Minibinder variants against a Pseudomonadota hydrogenase

The starting design is a 90-residue minibinder that lays two helices against its target, a hydrogenase from Pseudomonadota. All structures and binding outcomes described here come from modeling the two proteins together, and none is measured.

Target sequence: MCIGIPMQVTACDDLAATAARRDGTTEAVDLSLIGPQPVGTWMLVHLGAARSVLSAEDADRVADALLAIEAVQRGEDIDHLFADLTDREPELPPHLRTKP

Starting design: SKRRKRLIKRLITHAPKALENLHLEDPEIDTKAHIEILITVGDVASNPKLSKKYYDKEIRFLEELISEPEVSDEVKDALRDMIDVLRELQ

In silico complex, binder last:
Amino acid sequence: MCIGIPMQVTACDDLAATAARRDGTTEAVDLSLIGPQPVGTWMLVHLGAARSVLSAEDADRVADALLAIEAVQRGEDIDHLFADLTDREPELPPHLRTKP
Amino acid sequence: SKRRKRLIKRLITHAPKALENLHLEDPEIDTKAHIEILITVGDVASNPKLSKKYYDKEIRFLEELISEPEVSDEVKDALRDMIDVLRELQ
């Protein structure tokens, strides 16, 4: 998939980072495209390179999308996934979900 | 409802087709487009109470992608299917 996955910086030395997926799996990430990032930053990572910074909220939303895509590709019923993962607020005012 | 579930499954089926084959020349715009498609999928799948304003915004975004001449017919077809789903969920 050309878009990659959300990962969170756990260590950073200049343009080289260690980052973790939401499940805790870690790998090395090249920061050349976006520059150094503080520990805790979420990023979209593709083929070992960070392509963009993500808010924690957006990282979670992207991770949920990838989980749903994977479930459908395996033929799983998304109702069980949806029921288990939908404990968050159903709607926020637009100014709270986007930067004014 | 069974109709809503069928529509969400259809959305999730077509989104990877678009994501895997969408390649815009500007890498920043390309990345933002992929993220927006993924966010739309995740939001729609996980939140049954999204507003009409939300659906209108995402449909407009997808329509803009379809109008880009560098987007392949395969990607346009996937995006049209996604738009049809979003209109039905609205």

On binder helix 1, Ile12 rests on the target's Ala68, Ile69 and Val72, Pro16 on Ile69, and Leu19 on Ile3, while Lys5 forms a salt bridge with target Asp79. Binder helix 2 runs from the target's strands to its helices. Thr31 hydrogen-bonds to target Arg51, and Ile35 covers target Leu44 and Leu54. The binder's His34, Leu38, Ile39 and Val41 together meet the target's Ile3, Asp58, Arg61, Val62 and Ala65. Further along, binder Asp43 pairs with target Arg61, and binder Ser46 touches target Phe82.

Every replacement is in the binder. Each variant is built on and compared with the parent, the best design up to that point.

1. p.Gly42Tyr is predicted to bind better and becomes the parent. On helix 2, the glycine hardly reaches target Arg61 and Ala65, whereas the tyrosine lies against target Arg61, Asp64 and Leu85. The ring probably fills vacant space, offering a broad face to the arginine and a polar tip suited to charged surroundings. The binder also shifts, bringing its Ile8 and Ile12 onto target Phe82 and its Pro16 onto target Gln73.

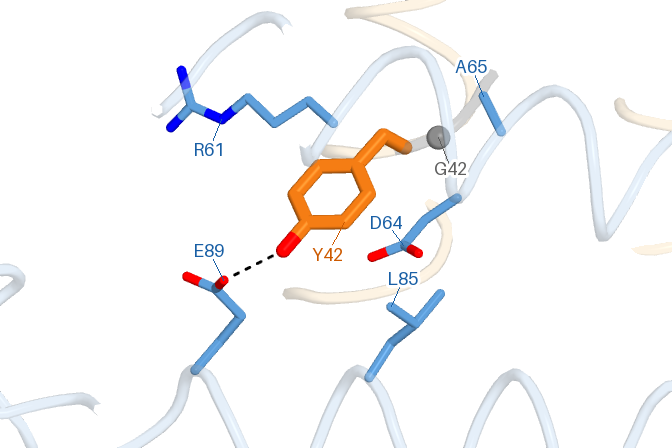
The p.Gly42Tyr site, with the old residue in gray, the new one in orange, and target residues including Arg61, Asp64 and Leu85 in blue. Only one of the repeated predictions is pictured each time, with dashes for its possible hydrogen bonds; only those that persist from model to model count as bonds in the text.

2. p.Pro16Ala ranks about level with the parent and is not kept. The helix 1 proline packs against target Ile69 and Gln73, which alanine only grazes. As the binder moves, target Phe82 trades binder Ile8 and Ile12 for Tyr42 and Ser46. The proline's contacts appear dispensable, or are offset by this rearrangement.

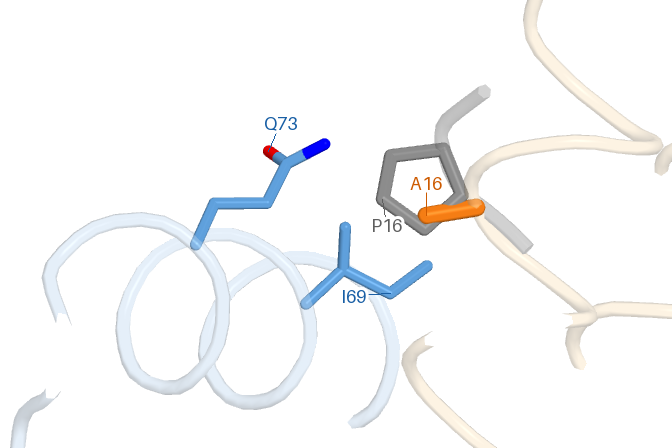
The p.Pro16Ala replacement beside target Ile69 and Gln73.

3. p.Asp30Glu/p.His34Glu/p.Ala45Leu is expected to enhance affinity, and all three helix 2 replacements pass into the new parent. Glu30 preserves the aspartate's salt bridge to target Arg51. Glu34 gives up the histidine's contact with target Ile3 and forms another bridge to that arginine. Leu45 meets target Phe82 as alanine did, but with a larger nonpolar side chain. The pose shifts, costing a few contacts, including that of binder Leu38 with target Ile3. Both charge pairing and fuller packing could help, but no replacement can be credited separately.

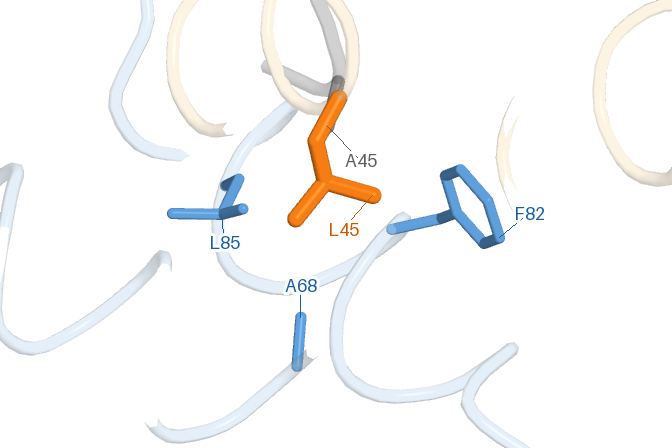
The p.Ala45Leu replacement with target Ala68, Phe82 and Leu85.

4. p.Leu38Tyr leaves predicted binding essentially unchanged, so the parent stays. In the middle of helix 2, leucine contacts target Val62, Ala65 and Leu66. Tyrosine retains Val62 and Leu66, extends to target Ile3, Gly4 and Ile69, and hydrogen-bonds to the Gly4 backbone. The site evidently has room for a ring, although the added contacts bring no predicted advantage.

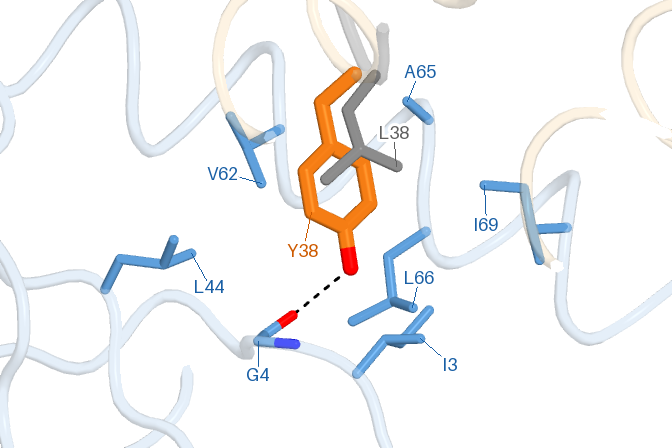
The p.Leu38Tyr replacement among target Ile3, Gly4, Val62, Leu66 and Ile69.

5. p.Glu20Ile makes no appreciable difference to the ranking and is set aside. Both side chains reach from helix 1 to target Met1 and Ile3, and a shift in pose lets binder Glu34 hydrogen-bond to the backbone of target Gly4. This contact with the target's N-terminal loop seems not to depend on charge.

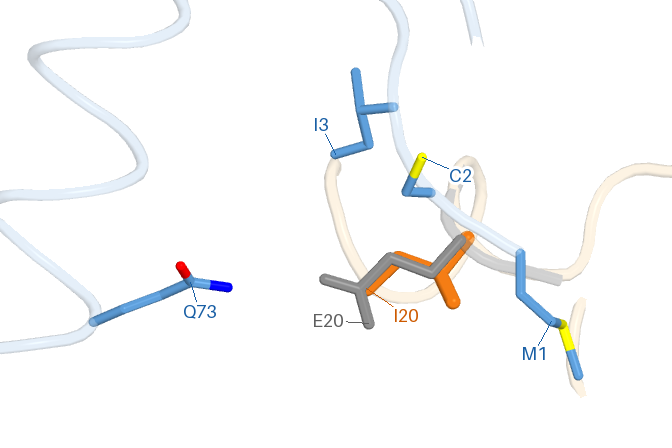
The p.Glu20Ile replacement near target Met1, Cys2 and Ile3.

6. p.Ile12Asp ranks far worse and is dropped. Isoleucine covers the nonpolar patch formed by target Ala68, Ile69 and Val72, but with aspartate the model finds no reliable placement for the binder. A likely cause is the cost of taking a carboxylate out of water and setting it against side chains that cannot pair with it.

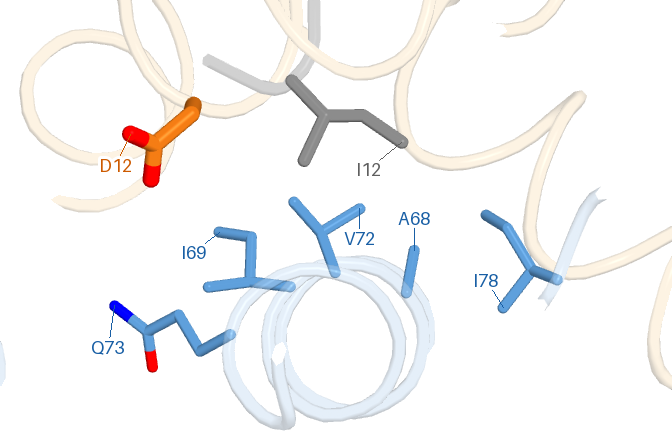
The p.Ile12Asp replacement with target Ala68, Ile69 and Val72.

7. p.Ile12Val is predicted to bind about as well as the parent, which is retained. Valine is one carbon smaller yet still touches target Ala68, Ile69 and Val72. Nonpolar character appears to matter more here than exact volume.

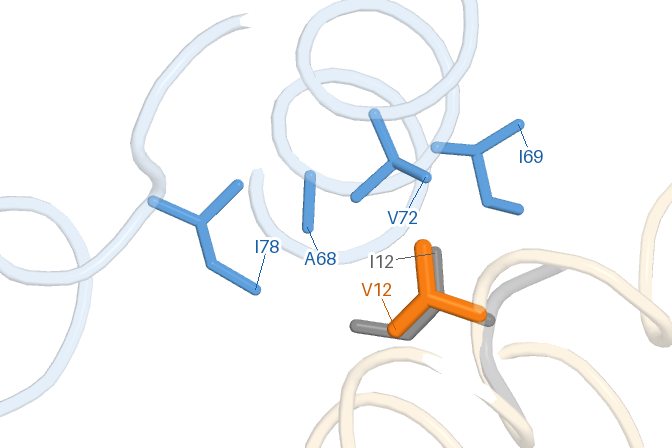
The p.Ile12Val replacement facing target Ala68, Ile69, Val72 and Ile78.

8. p.Ile35Glu/p.Tyr42Phe/p.Leu45Arg gives a large predicted loss and is not adopted. Glu35 stays against target Leu44 and Leu54 and adds a hydrogen bond to target Ser52. Phe42 keeps the tyrosine's contacts with target Arg61 and Asp64, without the hydroxyl. Arg45 remains on target Phe82, touches Ala68 and hydrogen-bonds to the Asp64 backbone. Placing charges against two nonpolar patches may cost more than the new bonds return, though the missing hydroxyl could also contribute.

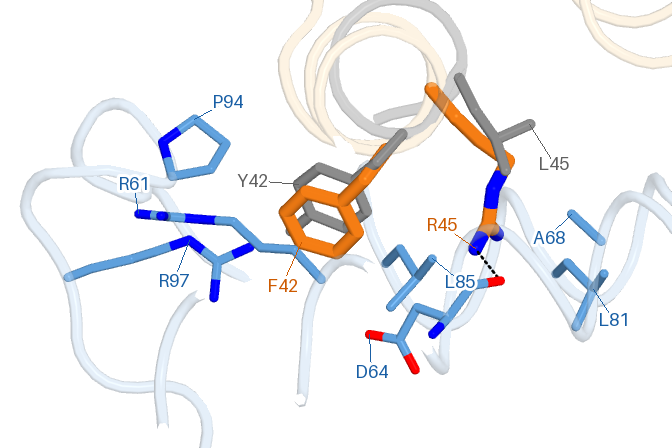
The p.Leu45Arg and p.Tyr42Phe replacements with target Arg61, Asp64, Ala68, Leu81 and Leu85.

9. p.Arg4Val/p.Glu20Gln/p.Glu34Leu is expected to reduce affinity sharply, and the parent stands. Binder Arg4 only brushes target Phe82, and valine has no stable partner there. Gln20 keeps target Met1 but loses Ile3. Leu34 cannot form the glutamate's salt bridge with target Arg51 and makes no lasting contact with the target. The broken bridge is a plausible cause, but the other two replacements and a shift in pose prevent a firm assignment.

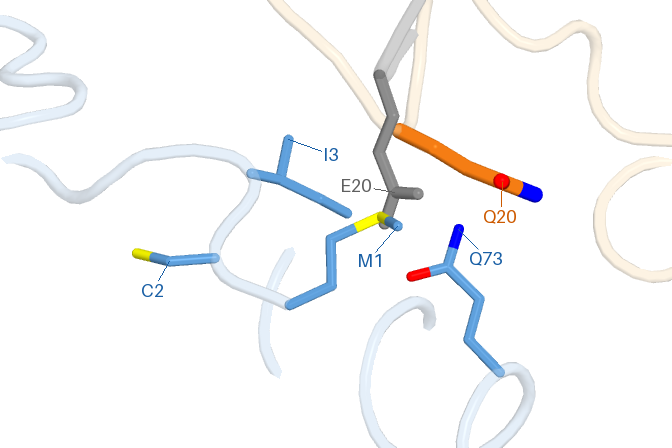
The p.Glu20Gln replacement beside target Met1, Cys2 and Ile3.

10. p.Leu19Ile ranks alongside the parent and is not carried forward. Either isomer packs from helix 1 onto target Ile3, which suggests that this nonpolar contact is indifferent to where the side chain branches.

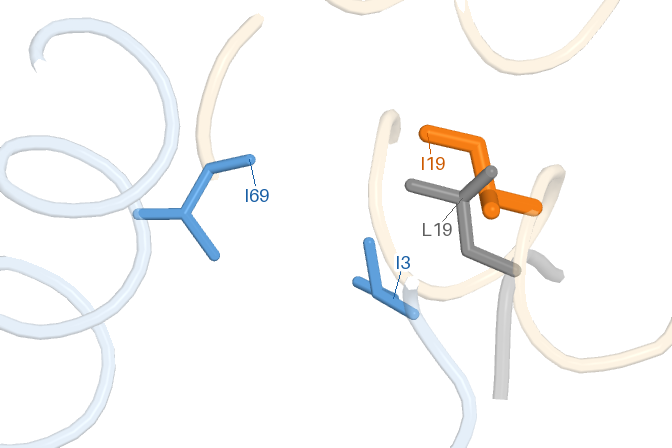
The p.Leu19Ile replacement with target Ile3 and Ile69.

11. p.Tyr42Leu is predicted to bind much worse and is discarded. Leucine still touches target Arg61 and Asp64, but binder Leu38 loses target Val62 and binder Val41 loses target Ala65. New contacts elsewhere, including a salt bridge from binder Asp43 to target Arg61, do not compensate. Reaching the same neighbors is apparently insufficient, and tyrosine's flat ring, its hydroxyl or both may be needed.

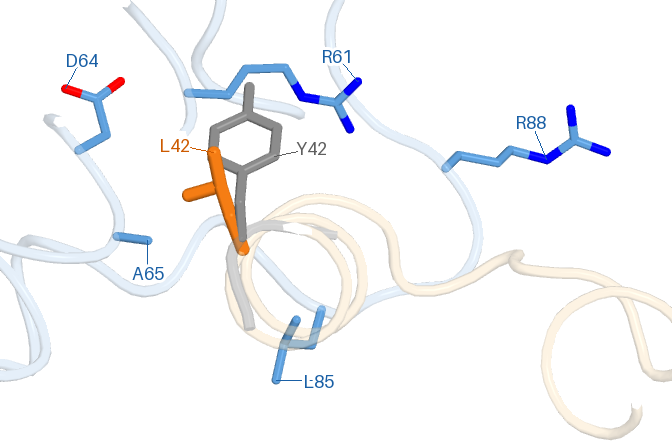
The p.Tyr42Leu replacement near target Arg61, Asp64 and Ala65.

12. p.Pro16Lys/p.Glu34His/p.Tyr42Gly ranks far lower, leaving the parent in place. Lys16 contacts target Gln73 where proline met Ile69. His34 has no steady partner in place of the bridge to target Arg51, and Gly42 gives up target Arg61 and Asp64, barely reaching Ala65. The binder shifts, and its Glu30 also lets go of the target arginine. Removing the tyrosine reverses the predicted gain of variant 1 and probably accounts for part of the drop, with the lost bridges another candidate.

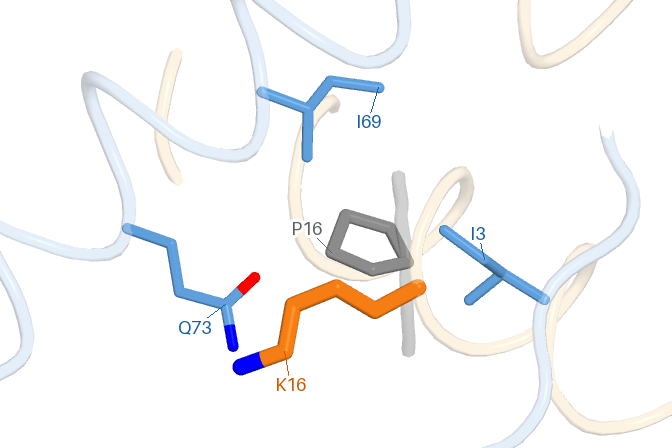
The p.Pro16Lys replacement with target Ile3, Ile69 and Gln73.

13. p.Leu38Met brings neither a predicted gain nor a loss, and leucine is kept. Methionine holds on to target Val62 and Leu66 but not Ala65. Together with the tyrosine in variant 4, this suggests that the site accepts sizable hydrophobic side chains of quite different shapes.

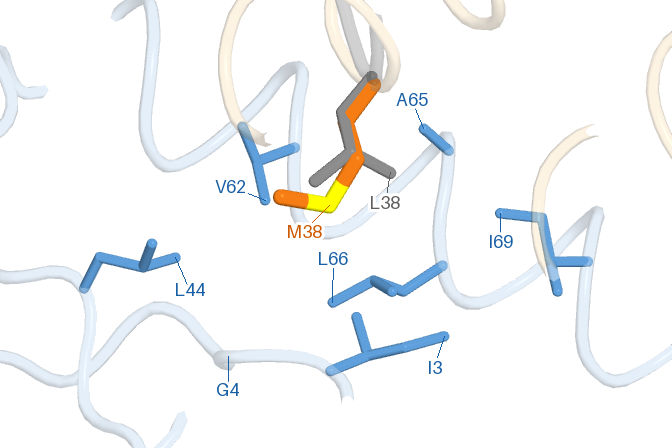
The p.Leu38Met replacement among target Val62, Ala65, Leu66 and Ile69.

14. p.Ile12Leu has no clear effect on predicted affinity, so the parent is unchanged. Like isoleucine and valine, leucine covers target Ala68, Ile69 and Val72. The three aliphatic residues appear interchangeable on this patch, in contrast to aspartate.

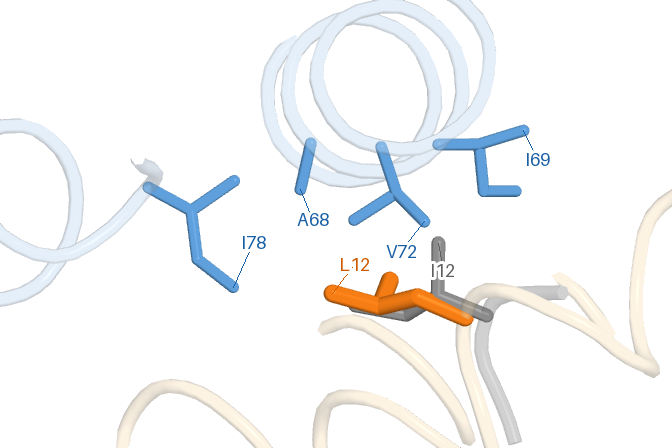
The p.Ile12Leu replacement opposite target Ala68, Ile69 and Val72.

15. With p.Thr31Tyr the design ranks much worse, and the replacement is rejected. Tyrosine both packs against and hydrogen-bonds to target Arg51, as threonine does. However, neighboring binder Glu30 loses its salt bridge to that arginine, while binder Glu34 and Leu38 pick up target Ile3. The bulky ring may disturb the charge pairing in a way the extra packing cannot repay.

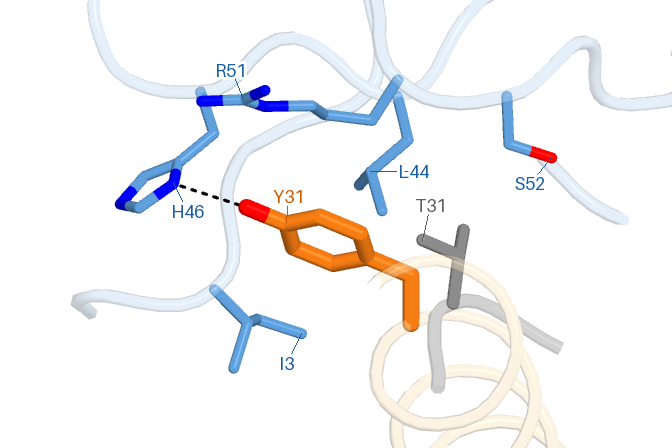
The p.Thr31Tyr replacement beside target Leu44, His46, Arg51 and Ser52.

16. p.Ile35Arg is expected to reduce affinity and is not retained. Isoleucine spans target Leu44 and Leu54, whereas arginine keeps only Leu54. Binder Glu34 gains contacts with target Gly4, Leu44 and His46, and binder Ile39 loses target Val62. A long, charged side chain is probably a poor cover for the two leucines, a reading that also fits the glutamate in variant 8.

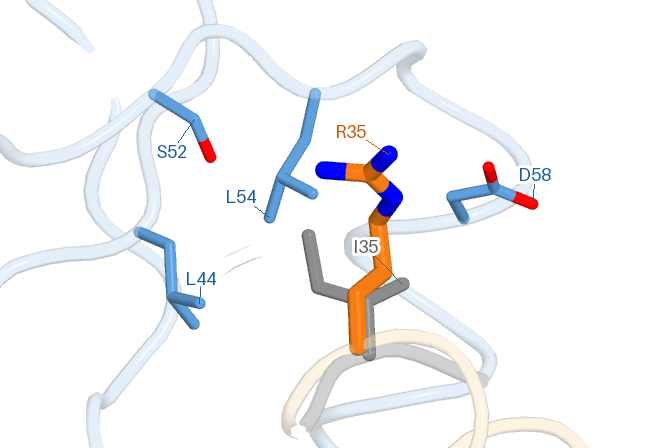
The p.Ile35Arg replacement with target Leu44, Ser52, Leu54 and Asp58.

17. p.Lys9Met/p.Leu38Ala/p.Leu45Gln shows a predicted loss, so the parent remains. On helix 1, Met9 adds target Val72 and Phe82 to the lysine's contact with Ile78. Ala38 retains target Val62 but no longer reaches Ala65 or Leu66, and Gln45 moves from target Phe82 to Leu81. Thinner nonpolar packing along helix 2 may outweigh anything the methionine adds, although the three effects cannot be separated.

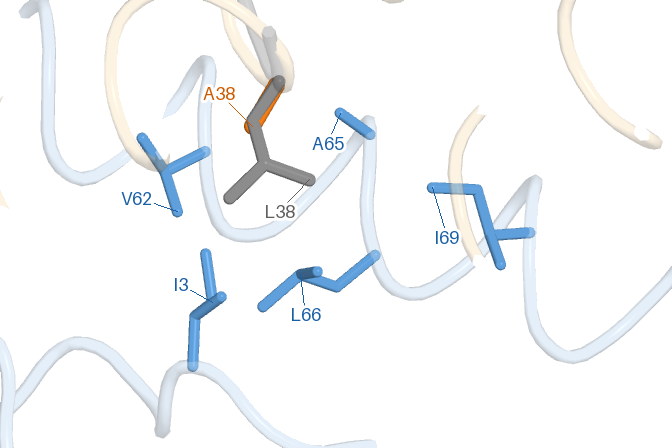
The p.Leu38Ala replacement facing target Val62, Ala65 and Leu66.

18. p.Ile12Gln/p.Glu20Tyr/p.Tyr42Trp ranks far below the parent and is not kept. The parent's side chains contact, respectively, the target's patch around Ile69, its Met1 and Ile3, and its Arg61 and Asp64. The variant has no dependable pose, so its contacts cannot be compared. A polar residue at binder position 12 is a reasonable suspect given variant 6, but either larger aromatic side chain could also interfere.

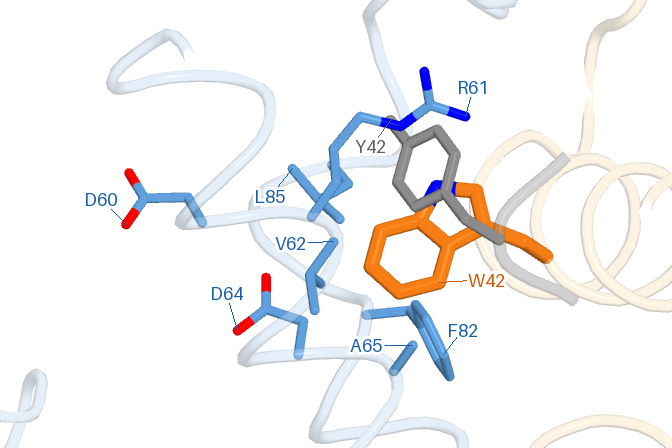
The p.Tyr42Trp replacement with target Arg61, Asp64, Ala65 and Leu85.

The best design overall is variant 3, which carries p.Asp30Glu/p.His34Glu/p.Gly42Tyr/p.Ala45Leu. It ranks far higher than the starting design, and its interface is modeled with confidence.

Final design: SKRRKRLIKRLITHAPKALENLHLEDPEIETKAEIEILITVYDVLSNPKLSKKYYDKEIRFLEELISEPEVSDEVKDALRDMIDVLRELQ

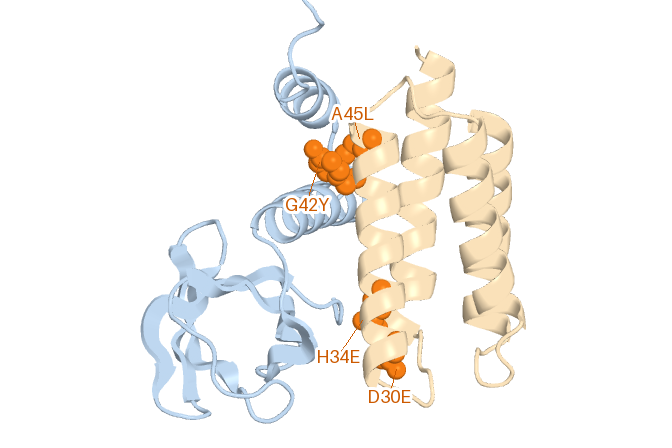
The whole final complex, with the target in pale blue, the binder in pale orange, and side chains that differ from the start as orange spheres.

For this target, the predictions favor a hydrophobic center with matched polar contacts at its edges. Binder position 12 needs an aliphatic side chain on target Ala68, Ile69 and Val72, with isoleucine, valine and leucine performing alike. Isoleucine is preferred at binder position 35, over target Leu44 and Leu54, and position 38 accepts leucine, methionine or tyrosine against target Val62 and Leu66. At binder position 42, tyrosine beside target Arg61 and Asp64 gives the only predicted gain traced to a single replacement.

Around target Arg51, the models favor a small binder Thr31 between Glu30 and Glu34, and against target Phe82 they favor binder Leu45. Support for the two glutamates and the leucine is less direct, since they change only in combination with other replacements. Binder positions 16, 19 and 20 each tolerate the single replacement tried, without predicted benefit.

The predictions argue against charge at binder positions 12 and 35, a bulky ring at 31, and leucine or glycine at 42. More tentatively, they disfavor alanine at 38, polar residues at 45, and giving up the salt bridges to target Arg51. Additional contacts alone are a poor guide, since several variants gain hydrogen bonds or packing and rank no higher.